The target was CobN, a cobaltochelatase subunit from Gammaproteobacteria, represented by a sequence that may cover just one domain. Its site comprised two largely hydrophobic strands and the helices and loops beside them.

Target sequence: LHSGRNLFAFEADKVPTRAAYEAGAEAFGQLLESYRAEHQGRAPEKLAFSLWSSETMRHLGIVESQALHALGLRPRWDAGGRLLALDIVPAAELGRPRVDVVLQVTSVYRDQFDGFMRLLAEAIERL

Starting minibinder, 87 residues: RRRFRSFRAFVRALFAFTQRRRRELGDGNEDALFAAVADFVFDEMDERRRRGLRVPNVVFLVLDDDDDDDERSLLPIALMADDDEEQ

The binder's second helix lay across the target's strands around Val102, while its own strand paired with the backbone of target Val101, Leu103 and Val105. All structures and binding outcomes here were computed, not measured. Every replacement was made in the binder, on the running best, which was initially the starting design.

The first mutant, p.Phe42Lys, replaced a helix residue that rested against target Lys46, Asp100, Val101 and Val102. The predicted complex was likely far looser than with the running best. No reliable placement of the binder emerged. Lysine probably gave up the ring's broad nonpolar surface while bringing a positive charge near target Lys46.

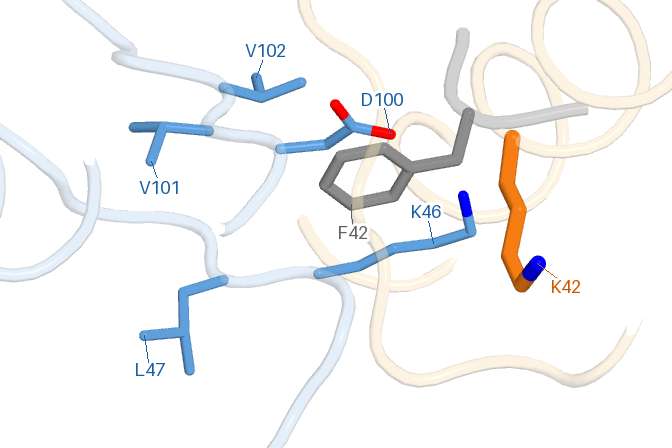
p.Phe42Lys laid onto the earlier pose, with the old side chain gray, the new one orange and target Lys46, Asp100, Val101 and Val102 blue. Throughout, dashed lines are the polar contacts of just the one model drawn; the discussion ignores those that don't recur across predictions.

In p.Phe34Trp/p.Phe42Val/p.Arg49Gln, binder Phe34 had covered target Ala48, Phe49, Val102 and Gln104, Phe42 had lain beside Val102, and Arg49 had formed a salt bridge with target Asp100. Predicted affinity fell sharply. The binding pose was again uncertain. Resizing both aromatic residues and removing the charge may have spoiled the helix's fit, though no single replacement could be blamed.

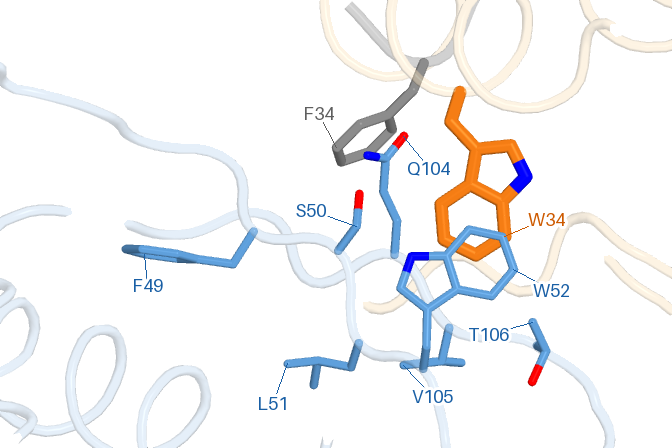
p.Phe34Trp with target Phe49, Trp52 and Gln104.

The mutant p.Val58Thr altered a strand residue nestled among target Leu71, Leu103, Leu120 and Ile124. The binder was expected to roughly match the running best in affinity. Threonine kept only Leu103 and Ile124, and binder Arg54 lost its salt bridge to target Glu125. Threonine's valine-like, strand-friendly shape may have been enough, but the replacement was not kept.

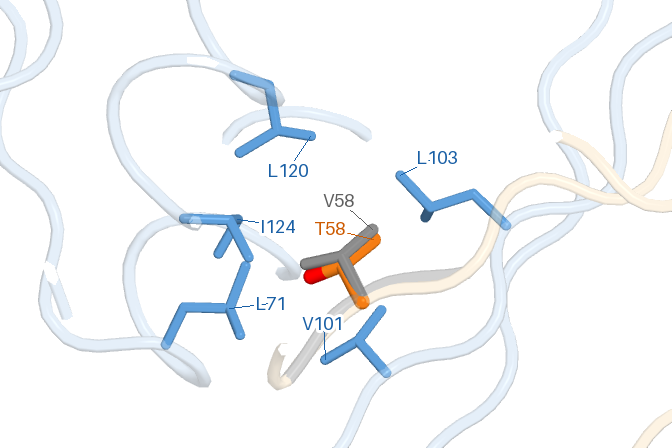
p.Val58Thr with target Leu71, Leu103, Leu120 and Ile124.

Next, p.Asp64Glu lengthened a loop residue that touched target Thr106 and hydrogen-bonded to Ser107. Binding was computed to be tighter, and this mutant became the running best. Glutamate made no persistent contact with the target, so the contacts did not explain the gain.

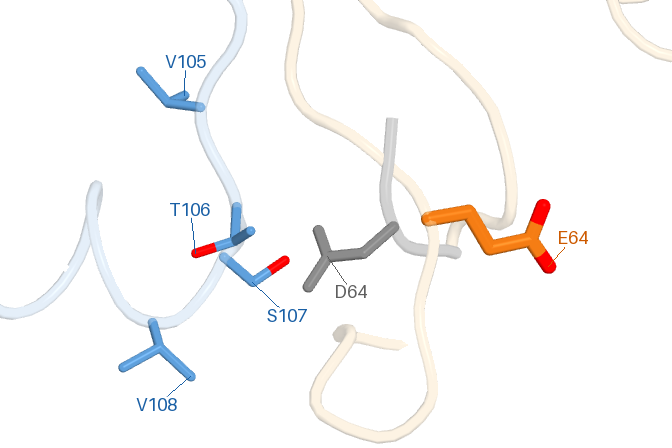
p.Asp64Glu with target Thr106 and Ser107.

The mutant p.Pro56Arg changed a loop residue that only grazed target Ile124. The modelled complex was likely looser than with the running best. Arginine nevertheless lay against target Ile124 and Glu125 and formed a salt bridge with the latter. An exposed ion pair may have been worth less than proline's stiffening of the loop in this setting.

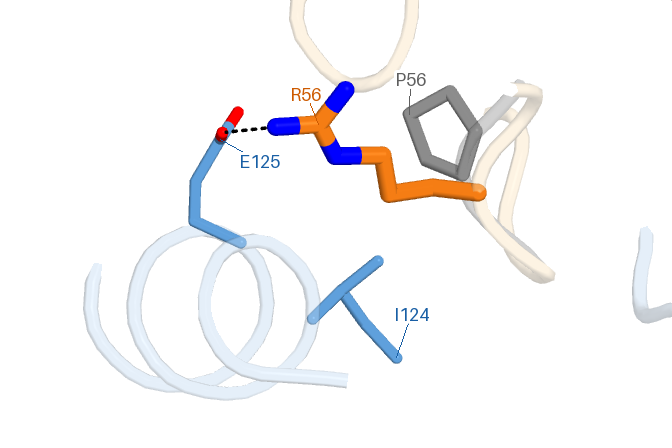
p.Pro56Arg with target Ile124 and Glu125.

In p.Pro56Arg/p.Val59Ala/p.Val62Asn, the same proline changed along with binder Val59, whose backbone paired with target Val101 and Leu103, and Val62, which touched target Val105 and Arg110. Predicted affinity went up, and all three replacements joined the running best. Arg56 again bridged to target Glu125, and Ala59 preserved the backbone pairing. Asn62 met target Thr106 and hydrogen-bonded to Ser107, and binder Glu64 now reached both, although binder Leu63 let go of target Gln104 and Val105. A polar side chain plausibly suited these hydroxyl-bearing residues. Since arginine alone had lowered predicted affinity, the gain presumably needed one or both of the other replacements.

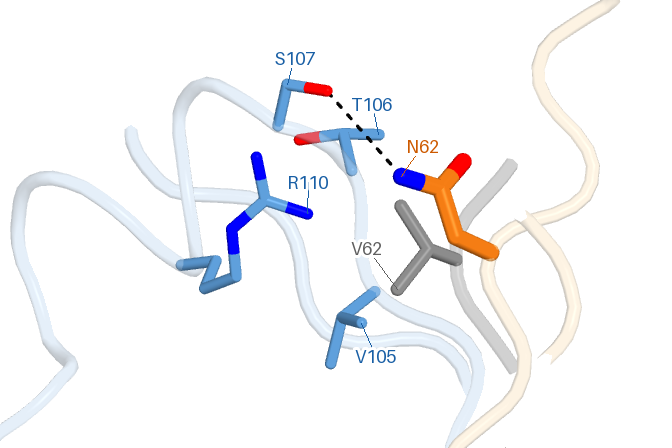
p.Val62Asn with target Val105, Thr106, Ser107 and Arg110.

The mutant p.Phe34Tyr/p.Ala59Val/p.Leu61Val changed the ring over target Ala48, Phe49 and Val102, the backbone-paired Ala59, and Leu61, which touched target Val102 and paired with Leu103 and Val105. The binder was expected to lose much of its affinity. Tyr34 shifted to target Trp52, with a backbone hydrogen bond to Gln104. The strand pairing survived, but Val61 and binder Ala38 no longer reached target Val102, and Phe42 left target Asp100 and Val101. The added hydroxyl and shorter Val61 may together have unseated the helix.

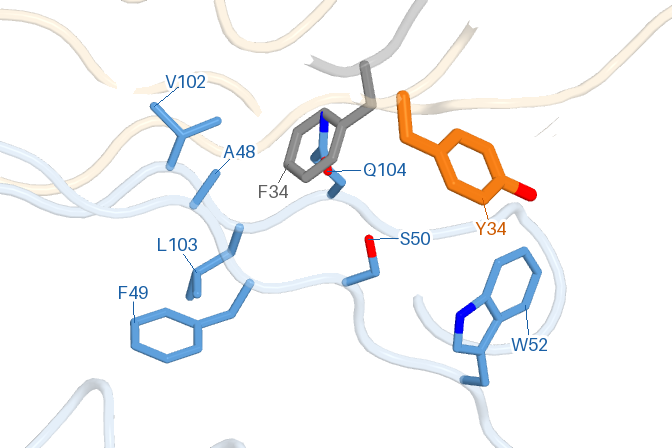
p.Phe34Tyr with target Ala48, Phe49, Trp52, Val102 and Gln104.

In p.Phe60Tyr/p.Leu61Tyr/p.Ile77Thr, binder Phe60 had sat among target Leu103, Val105, Met117 and Leu120, Leu61 had touched Val102, and Ile77 had brushed Met117. Computed binding was much weaker. Tyr60 retained only target Leu103 and Met117, and Thr77 skimmed Ala121, Ile124 and Glu125. Tyr61 added target Gln104, while binder Phe34 lost Val102. A hydroxyl in the nonpolar patch, or crowding beside the helix, could have been responsible.

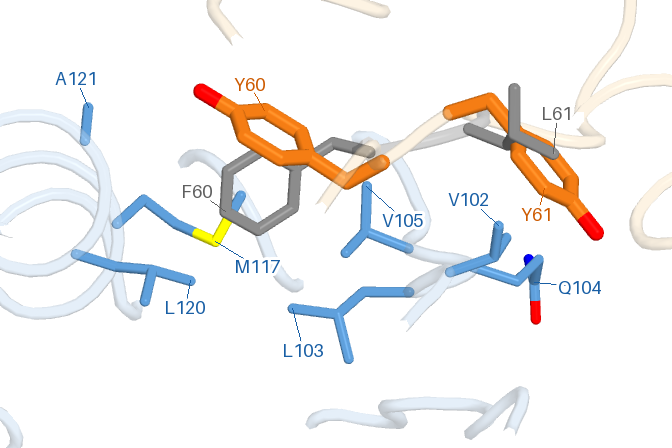
p.Leu61Tyr and p.Phe60Tyr with target Val102, Leu103, Gln104, Met117 and Leu120.

The mutant p.Met45Phe/p.Asp46Ser/p.Asn62Tyr replaced binder Met45, which lay against target Asp100, Asp46, which formed a salt bridge with target Lys46 near Asp100, and Asn62, hydrogen-bonded to target Ser107. The predicted complex was likely much looser than with the running best. Phe45 still touched Asp100, Ser46 made no lasting contact, and Tyr62 leaned on target Val105, Thr106 and Arg110 without the hydrogen bond. Added bulk apparently did not make up for the lost polar interactions.

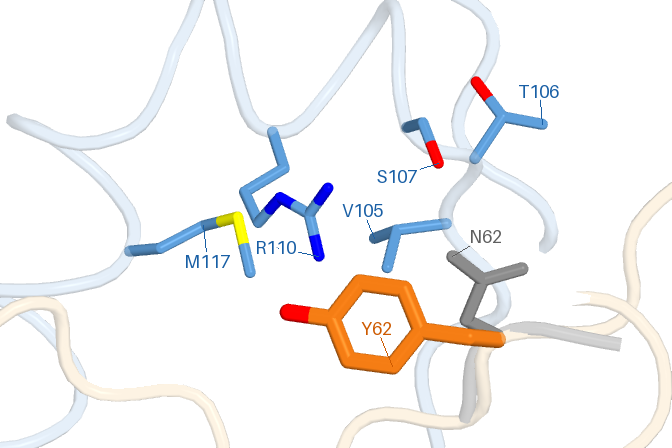
p.Asn62Tyr with target Val105, Thr106, Ser107 and Arg110.

In p.Asp46Phe/p.Phe60Met/p.Glu64Gln, the old residues had supplied the salt bridge to target Lys46, the ring beside target Val105 and Met117, and hydrogen bonds to target Ser107. Predicted affinity went down. Phe46 had no stable partner, Met60 kept target Leu103, Met117 and Leu120 but lost Val105, and Gln64 touched only Thr106. Binder Arg54 also lost its hydrogen bond to the backbone of target Glu125. Any of these losses could have contributed.

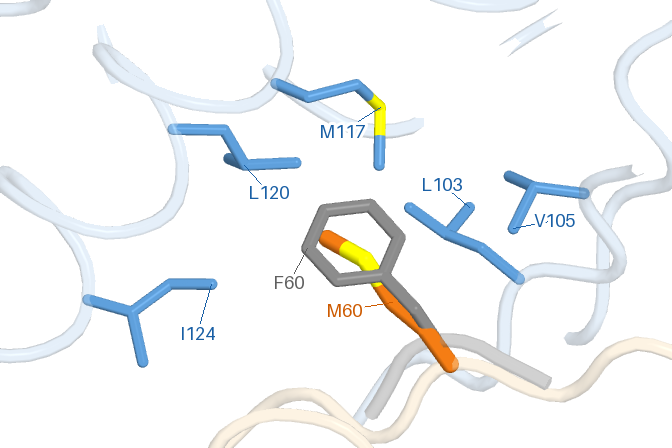
p.Phe60Met with target Leu103, Val105, Met117 and Leu120.

The mutant p.Phe34Tyr/p.Asn57Tyr/p.Leu61Ile changed two residues touching target Val102, along with binder Asn57, which hydrogen-bonded to target Asp100 and the Val101 backbone. A large loss of affinity was expected. Tyr34 again moved to target Trp52, and binder Ala38 and Phe42 lost the same contacts as in the earlier Tyr34 mutant. Tyr57 traded its hydrogen bonds for contact with target Ile124, and Ile61 lost Val102 and its pairing with Leu103, lying against Val105 and Arg110. The repeated shift cast suspicion on Tyr34, but both mutants also put a beta-branched residue at position 61.

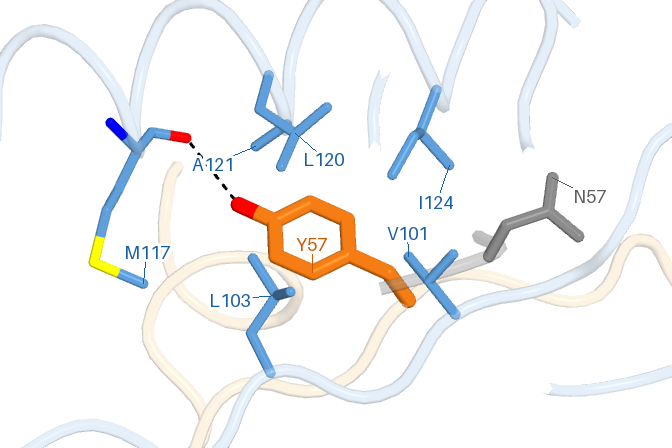
p.Asn57Tyr, with the old binder laid onto the new pose, and target Val101, Leu103 and Ile124.

Next, p.Asp27Pro altered a loop residue with no regular target contact. Computed binding was essentially unaltered. Proline also stayed clear of the target, and the loop apparently accommodated it.

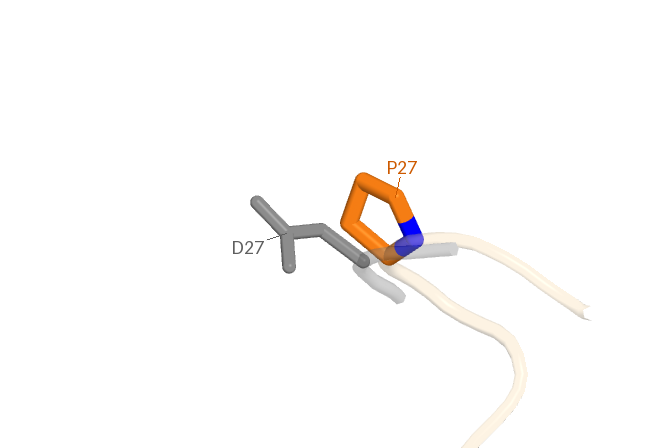
p.Asp27Pro, with no target residue close enough to draw.

In p.Arg5Pro/p.Phe15His/p.Val58Leu, the first two residues lay outside the interface, while Val58 now touched target Leu71 and Ile124. The modelled complex was likely about as tight as with the running best. Pro5 and His15 remained uninvolved, and Leu58 reached target Val101, Leu103, Leu120 and Ile124 but lost Leu71. Together with the threonine result, this suggested a forgiving position.

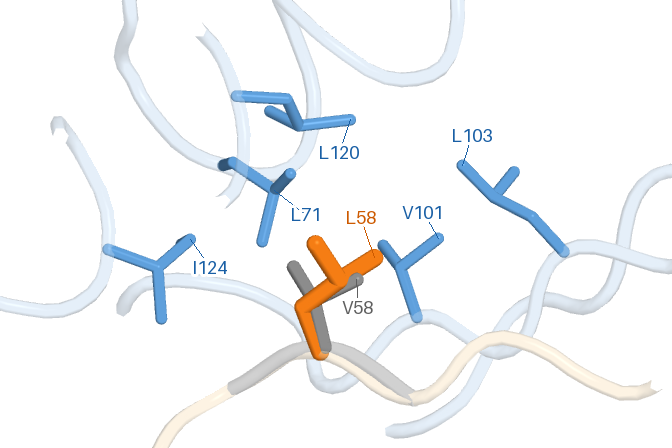
p.Val58Leu with target Leu71, Val101, Leu103, Leu120 and Ile124.

The mutant p.Asp46Pro/p.Ala59Arg/p.Phe60Lys replaced the partner of target Lys46, a backbone-paired strand residue, and the ring among target Leu103, Val105, Met117 and Leu120. Predicted affinity dropped steeply. The binder could not be placed with confidence. Proline may have disrupted the helix, and positive charges probably suited the hydrophobic surface poorly.

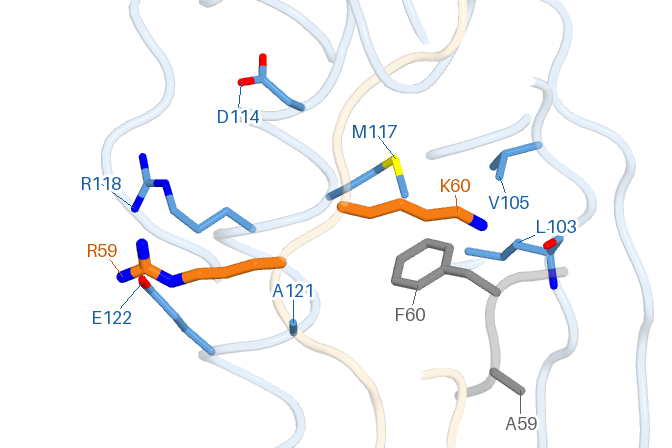
p.Phe60Lys and p.Ala59Arg laid onto the earlier pose, with target Leu103, Val105 and Met117.

Near the binder's C-terminus, p.Glu86Ala changed a residue without a settled target partner. Affinity was expected to stay on a par with the running best. Alanine found no partner either, so the charge was probably incidental.

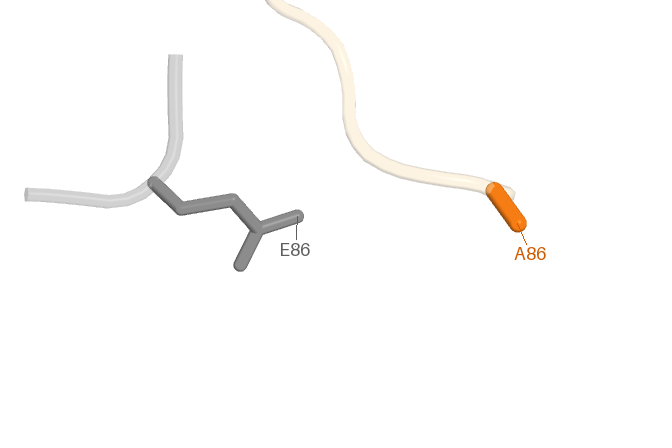
p.Glu86Ala, with the old binder laid onto the new pose and no target residue close enough to draw.

The mutant p.Ser73Asp changed a loop residue that made no sustained contact with the target. Computed binding was about the same. Aspartate likewise stayed off the interface, where an extra charge presumably mattered little.

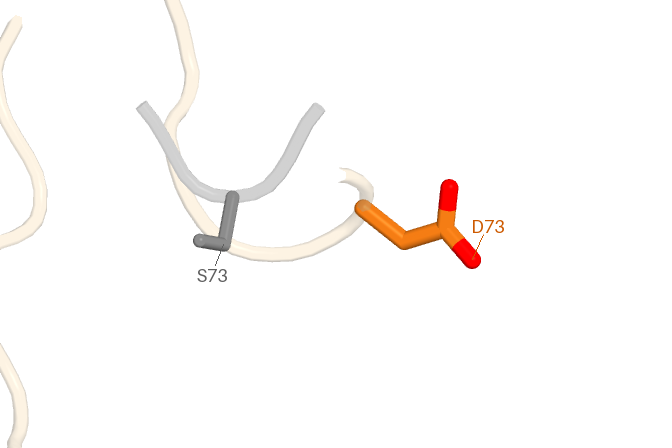
p.Ser73Asp, with no target residue close enough to draw.

The best design overall was p.Pro56Arg/p.Val59Ala/p.Val62Asn/p.Asp64Glu, which was predicted to bind more tightly than the start and had a confidently modelled interface.

Final sequence: RRRFRSFRAFVRALFAFTQRRRRELGDGNEDALFAAVADFVFDEMDERRRRGLRVRNVAFLNLEDDDDDDERSLLPIALMADDDEEQ

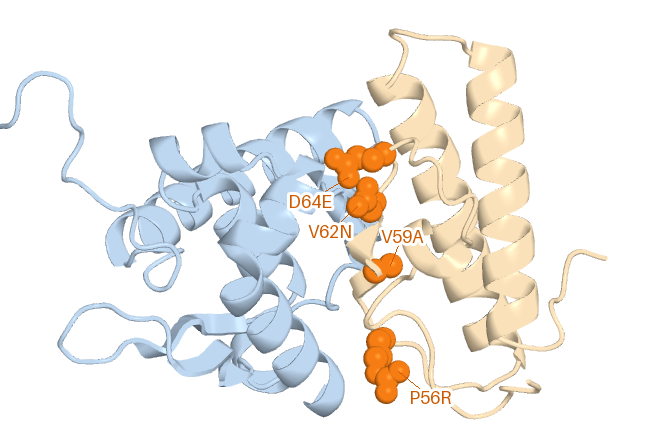
The final complex, with the target pale blue, the binder pale orange and side chains differing from the start as orange spheres.

The predictions favored a binder that paired its strand with target Val101, Leu103 and Val105 and covered the neighboring surface with nonpolar side chains: Phe34, Phe42 and Leu61 around target Val102, and Phe60 toward target Met117 and Leu120. Only Phe42 among these was tested alone. Binder position 58 accepted valine, threonine or leucine, and alanine sufficed at 59.

At the edges, the predictions favored polar partners: binder Asp46 for target Lys46, Arg49 and Asn57 for target Asp100, and Asn62 and Glu64 for target Thr106 and Ser107. Binder Arg56, facing target Glu125, was favored only in company with Ala59 and Asn62. The predictions argued against lysine at binder position 42 and, from combined replacements only, against tyrosine at 34, polar groups at 60, branching at the beta carbon or extra bulk at 61, and losing the acid at 46. Replacements away from the interface brought no predicted gain.